Engineer: The target is a bacterial GlcNAc-PI de-N-acetylase, with this sequence: MPDDGGRPNKRALVISAHPDDSEFGAAGTIALWARQGWEVYYLICTDGSKGSDDPEMTPEKLAPLRREEQRAAVQVVGGKEVFFLEYVDGELEYTPEYARDVVRAIRTIRPYTVFSHDPNQIVRNMFVNHRDHRTAGTVALDAVYPLARNRPTFPELLNEGLEPHSTKEVYLWSASDTNFSVDITDVIDLKLEALSKHASQMAEMAARLDQIRAFWKNEDGRYMENFRRIVIPF

The starting minibinder is: SEERRAENIDKVLAFLVAVKNAKSPEEVRRLYNGLSDDVRAVLLEMMVKFSGSDSPIGEVLNLPFARVEKYVLG

The predicted pose of the binder on its target:
Amino acid sequence: MPDDGGRPNKRALVISAHPDDSEFGAAGTIALWARQGWEVYYLICTDGSKGSDDPEMTPEKLAPLRREEQRAAVQVVGGKEVFFLEYVDGELEYTPEYARDVVRAIRTIRPYTVFSHDPNQIVRNMFVNHRDHRTAGTVALDAVYPLARNRPTFPELLNEGLEPHSTKEVYLWSASDTNFSVDITDVIDLKLEALSKHASQMAEMAARLDQIRAFWKNEDGRYMENFRRIVIPF
Amino acid sequence: SEERRAENIDKVLAFLVAVKNAKSPEEVRRLYNGLSDDVRAVLLEMMVKFSGSDSPIGEVLNLPFARVEKYVLG
């Protein structure tokens, strides 16, 4: 694999449907990677604007609030930068326009690794995976292969100076079929701090992070994040 | 009251941690049967609130919620 003069590519791109999704799924892993010199960028695909049942909250007030919360969470884990698309919470659709926006981000950042949602996670026990999670995960996978690699795909991006790019790994959080675990014990407090930045989403749970941490703890007393890891050989 | 609700939420979370660590369906039933009616009401409210796709907290609590549903609520 070519690189820029023998230096390994240590860039990652997190593709999240809503603000806070990656904090729940991968914040510990991202914190560890940042400590190892990785530049971790974020693409937040929707505005999160429908994430409140408070009758005094409006989508117009919530969307900018959640952007600031996401920026704060990224700083906690040592992320490099966060970019926001303007699709509406609950209304994300697989369209050529959305796919192009994700391909643009991949060709701009040129990541070795992409993190995103598992689109095959539909139902788990008594929960239905959010439609936007499934859409974002589907588009992220397609953008990684083949869309960002194919020169004729979205030719207007070439006119923007954005050359094809081949991402080599994908990590899917909250996956239905996990094959890779990361011990986040040394950074569990950073994960909880990053979660706490999403104050609009924590409500009464913000005061209870010490109790909630138990749900990431395994029988050996270690805190874990689990993924479906995909290595793309080509 | 706000104070009573806060206490009941704390008790629900403690219960859910115990359910996550429970070794048998019978242990889950004993834990549930030990809750007051007020705490059970908050538990059921939280299961409704956090079920489905609206909150990642529901995903965090998914396993103990599923054990309550399966072994207690049927």

Analyst: The structures and binding effects that follow may be plausible, but all are computed and none is measured.

Engineer: The first step is L13->T, in the binder's first helix. How does it fare?

Analyst: Predicted binding is reduced, so the starting design remains the incumbent. Leucine lies against the target's M205, R208 and Q211, while threonine reaches only Q211, and binder L16 also loses touch with target F215. The shorter, more polar side chain probably covers this surface less well.

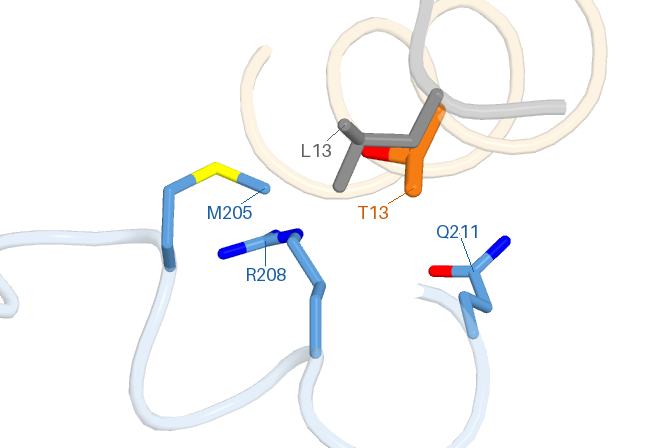
L13->T near target M205, R208 and Q211, with the old side chain in gray, the new one in orange and target residues in blue. Each close-up shows one of several predicted models, with close polar atoms joined by dashes; some don't hold up in repeat predictions, and the text doesn't count them.

Engineer: What about V60->Y, in helix 4?

Analyst: It is computed to be strongly unfavorable. Valine nestles among the target's aromatic F24, F215 and W216. Tyrosine gains hydrogen bonds to target K191, W216 and the F24 backbone, but gives up F215. Those bonds apparently cannot repay the cost of fitting a large ring where a compact hydrophobic group sits.

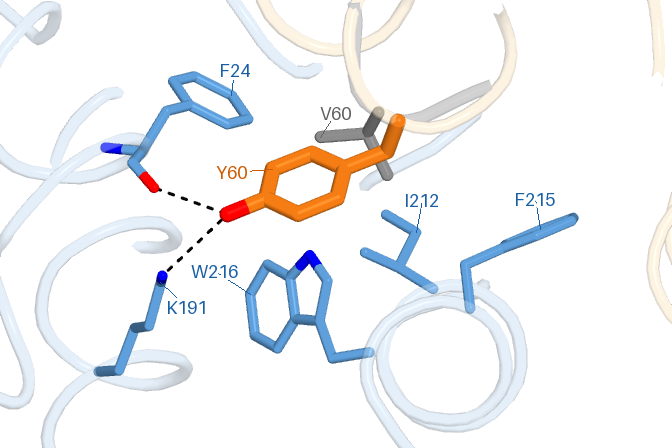
V60->Y among target F24, K191, I212, F215 and W216.

Engineer: And L13->P, back in helix 1?

Analyst: That is expected to hurt. Proline touches the same target residues as leucine, although binder I57 loses its contact with target M205. Proline lacks the backbone NH that a helix uses for hydrogen bonding, and threonine is also a poorer helix former than leucine, so helix stability may matter in both results.

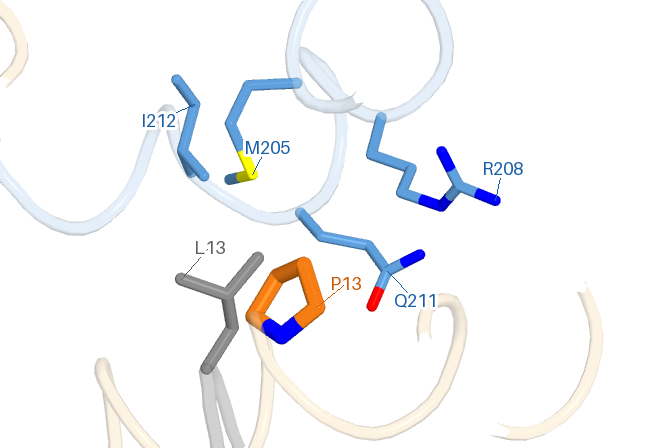
L13->P beside target M205, R208, Q211 and I212.

Engineer: What does G58->D do in helix 4?

Analyst: It scores far below the incumbent. Neither residue makes a lasting contact with the target, so direct contacts don't explain it. Elsewhere, binder V17 loses target A214 and binder E59 loses its hydrogen bond to target S174, while binder K20 and N62 gain contacts. Perhaps this position needs glycine's small size or backbone freedom.

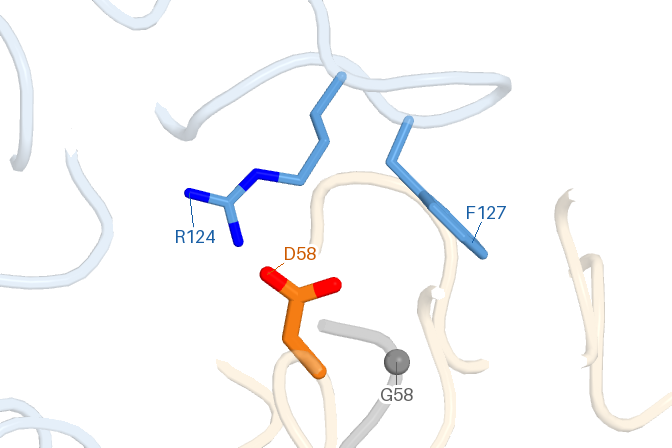
G58->D with target R124 and F127.

Engineer: How about K49->H, in helix 3?

Analyst: Predicted binding is essentially unchanged, and the incumbent stays. Lysine only grazes target E204, and histidine only grazes target D53. Binder D54 picks up target H130, and binder N62 a hydrogen bond to the target's M126 backbone, without evident benefit.

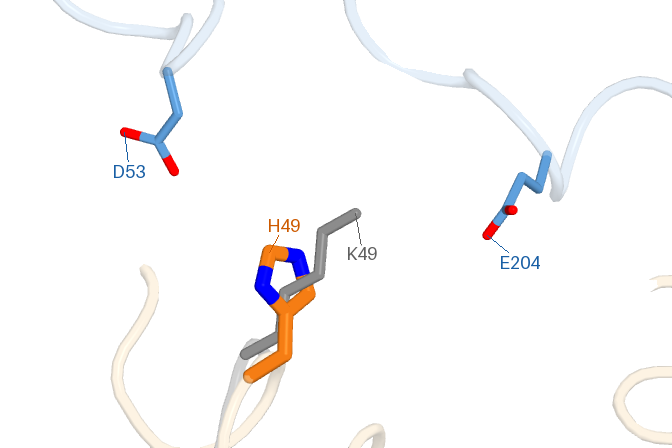
K49->H with target D53 and E204.

Engineer: What happens with I57->Q, in helix 4?

Analyst: The variant is expected to be a weaker binder. Isoleucine rests against target F24 and M205. Glutamine keeps M205 and hydrogen-bonds to the target's M202 backbone, but leaves F24. Nonpolar contact with that ring seems worth more than the new polar bond.

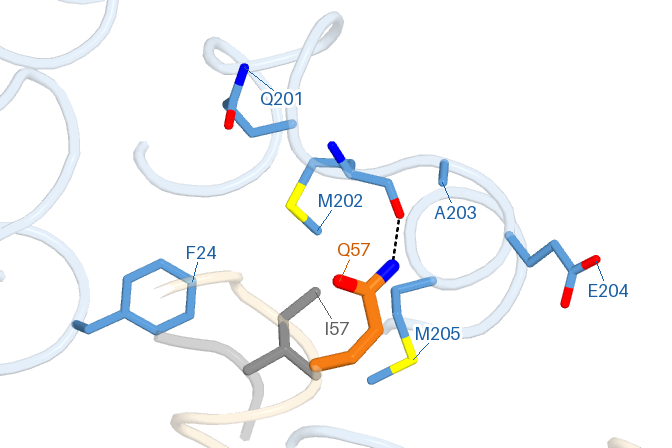
I57->Q near target F24, M202 and M205.

Engineer: And F65->H, further along that helix?

Analyst: This mutation is computed to be unfavorable. Histidine makes fuller contact with target M126, which phenylalanine merely brushes, and binder K20 and P56 gain contacts too. However, binder V17 and E59 lose target A214 and S174, respectively. The cause is unclear, though phenylalanine may support the binder's own fold.

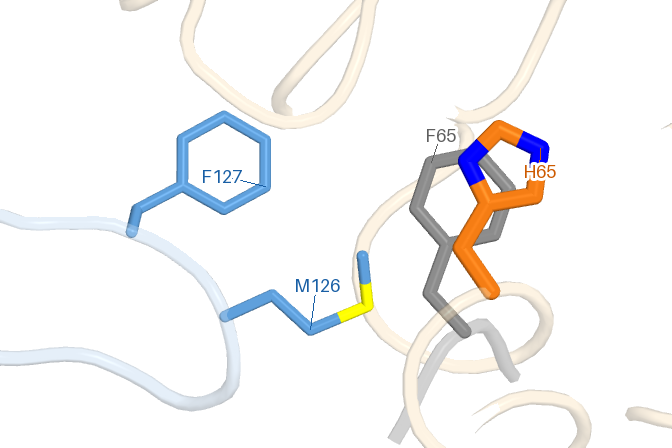
F65->H beside target M126 and F127.

Engineer: What about L63->D, also in helix 4?

Analyst: Predicted binding is improved, and this becomes the incumbent. Leucine has no stable partner on the target, whereas aspartate forms a salt bridge with target R124 and a hydrogen bond with N125. The carboxylate probably suits this polar, positively charged loop, even though binder E59 gives up its own bridge to R124. Binder D54 also meets target H130, while coming near the like charge of target D89.

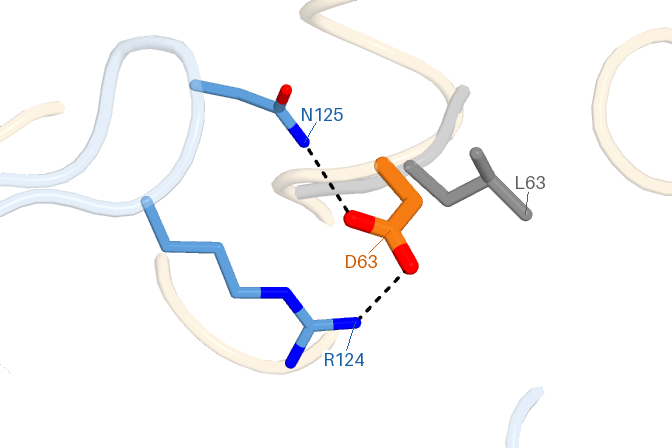
L63->D with target R124 and N125.

Engineer: With D63 carried forward, how does M47->R in helix 3 do?

Analyst: It scores about level with the incumbent and is not kept. Both side chains lean on target M126, and binder F65 now does too. Arginine's long aliphatic stem can plausibly stand in for methionine.

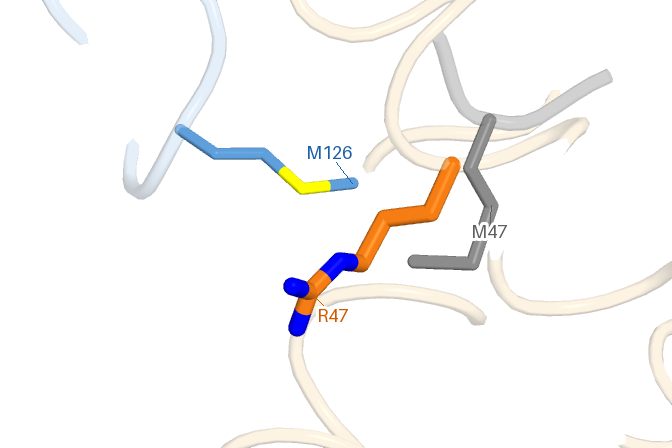
M47->R beside target M126.

Engineer: And D10->G, in helix 1?

Analyst: It is computed to be roughly neutral, so D10 stays. Glycine loses the salt bridge to target R208 but preserves the backbone hydrogen bond with target Q211. That bridge may contribute little, as is common when water competes for the charges.

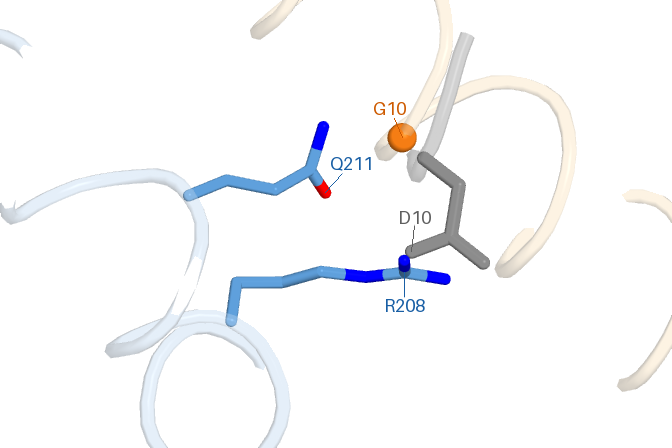
D10->G near target R208 and Q211.

Engineer: What does P56->N do in helix 4?

Analyst: It is expected to help, and it joins D63 in the incumbent. Proline sits against target D20 and F24. Asparagine retains F24 and hydrogen-bonds to target D20 and D21. Its amide can donate to these acidic residues as proline cannot, which likely explains the gain.

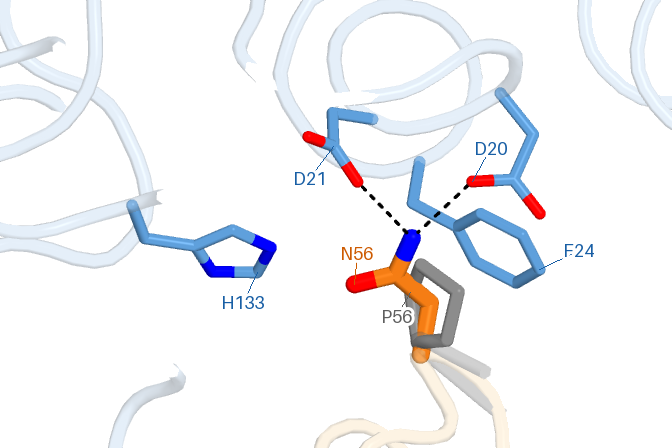
P56->N among target D20, D21, F24 and H133.

Engineer: On that background, how does F65->R fare?

Analyst: It scores below the incumbent. Arginine turns a glancing contact with target M126 into a closer one with a hydrogen bond to its backbone. Binder L13 and K49 also gain contacts, but binder M47 loses target M126 and binder D54 loses target H130. Both polar replacements at 65 engage M126 more yet fare worse, which fits a structural role for phenylalanine.

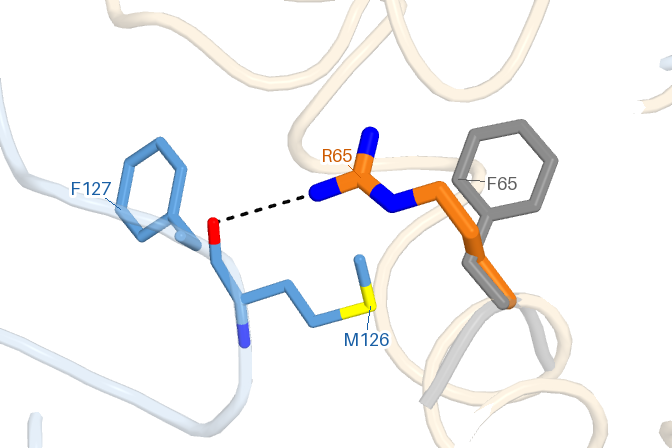
F65->R beside target M126 and F127.

Engineer: How about L16->V, in helix 1?

Analyst: Predicted binding is reduced. Valine still touches target F215, but binder P64 no longer does, and binder M47 and D54 lose contacts while L13, K49 and I57 gain some. The shorter, beta-branched side chain may shift how the helices settle around F215.

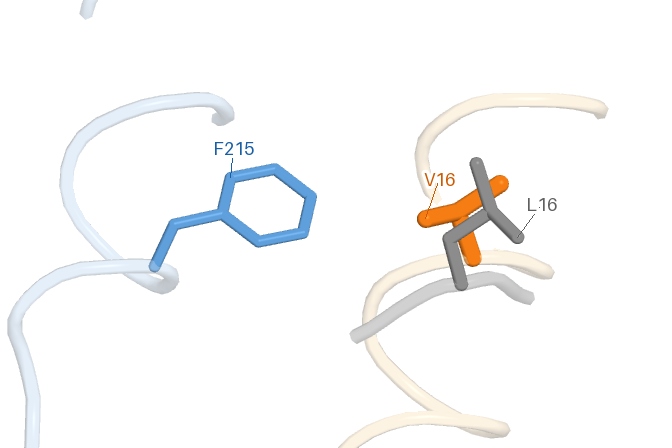
L16->V next to target F215.

Engineer: And S51->V, in the loop before helix 4?

Analyst: It is expected to make little difference and is not adopted. Valine sits more snugly against target M126 than serine does, and binder L13 regains target M205, but the added nonpolar contact appears to count for little.

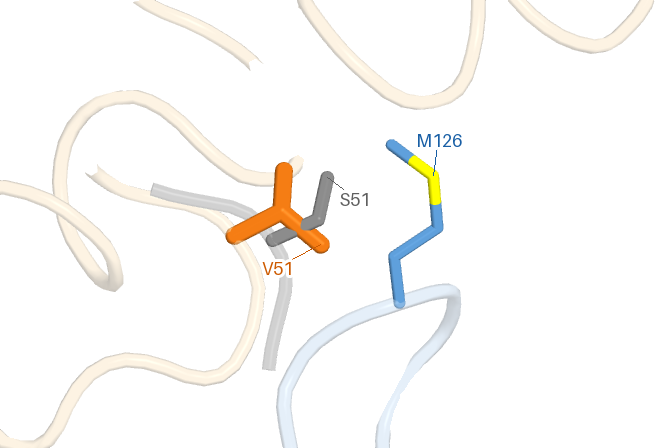
S51->V next to target M126.

Engineer: What about N62->D, in helix 4?

Analyst: Predicted binding is about the same, so N62 stays. Asparagine hydrogen-bonds to the target backbone at R124, M126 and F127. Aspartate keeps the M126 and F127 bonds and adds target N125, but binder D63 loses its salt bridge to target R124. The gains and losses may cancel.

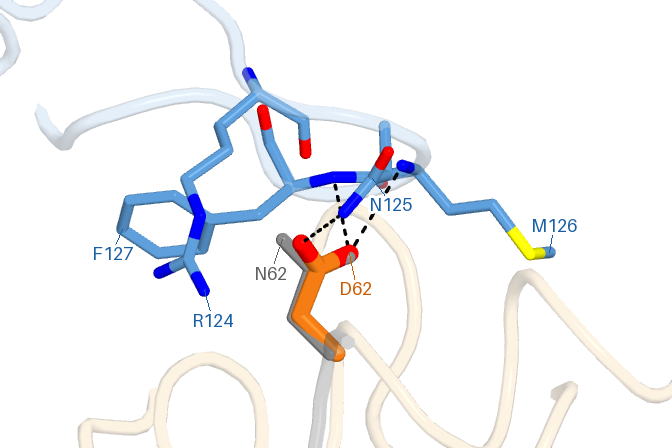
N62->D along target R124, N125, M126 and F127.

Engineer: Which design comes out best overall?

Analyst: The one carrying P56->N/L63->D. It is expected to be a much stronger binder than the start, and its interface is predicted with confidence. Its sequence is: SEERRAENIDKVLAFLVAVKNAKSPEEVRRLYNGLSDDVRAVLLEMMVKFSGSDSNIGEVLNDPFARVEKYVLG

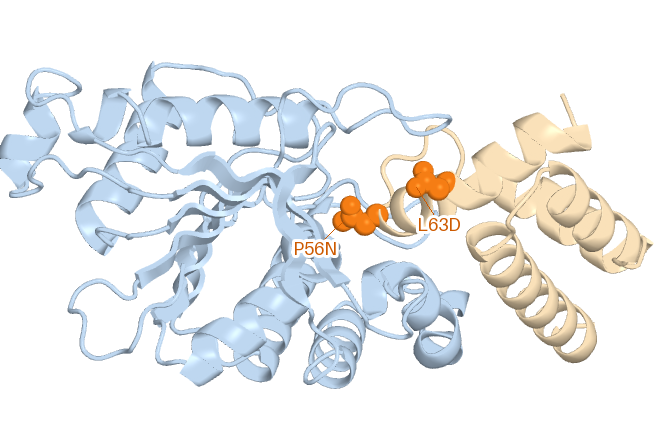
The whole final complex, with the target in pale blue, the binder in pale orange and the side chains from P56->N/L63->D as orange spheres.

Engineer: So what does this target want from a binder?

Analyst: The predictions favor a nonpolar center with well-placed polar partners around it. On the binder, that means a compact hydrophobic residue at 60 for target F24, F215 and W216, isoleucine at 57 for target F24 and M205, and leucines at 13 and 16 along the target helix bearing R208, Q211 and F215. They also favor a hydrogen-bond donor at binder 56 for target D20 and D21, and a carboxylate at binder 63 for target R124 and N125.

Binder positions 10, 47, 49, 51 and 62 each tolerate the one substitution tried. The predictions argue against a bulky ring at 60, glutamine at 57, poorer helix formers at 13 and 16, aspartate in place of G58 and polar replacements for F65. At 56, 57 and 60, new hydrogen bonds are favored only where the existing contacts with the target's aromatic rings survive.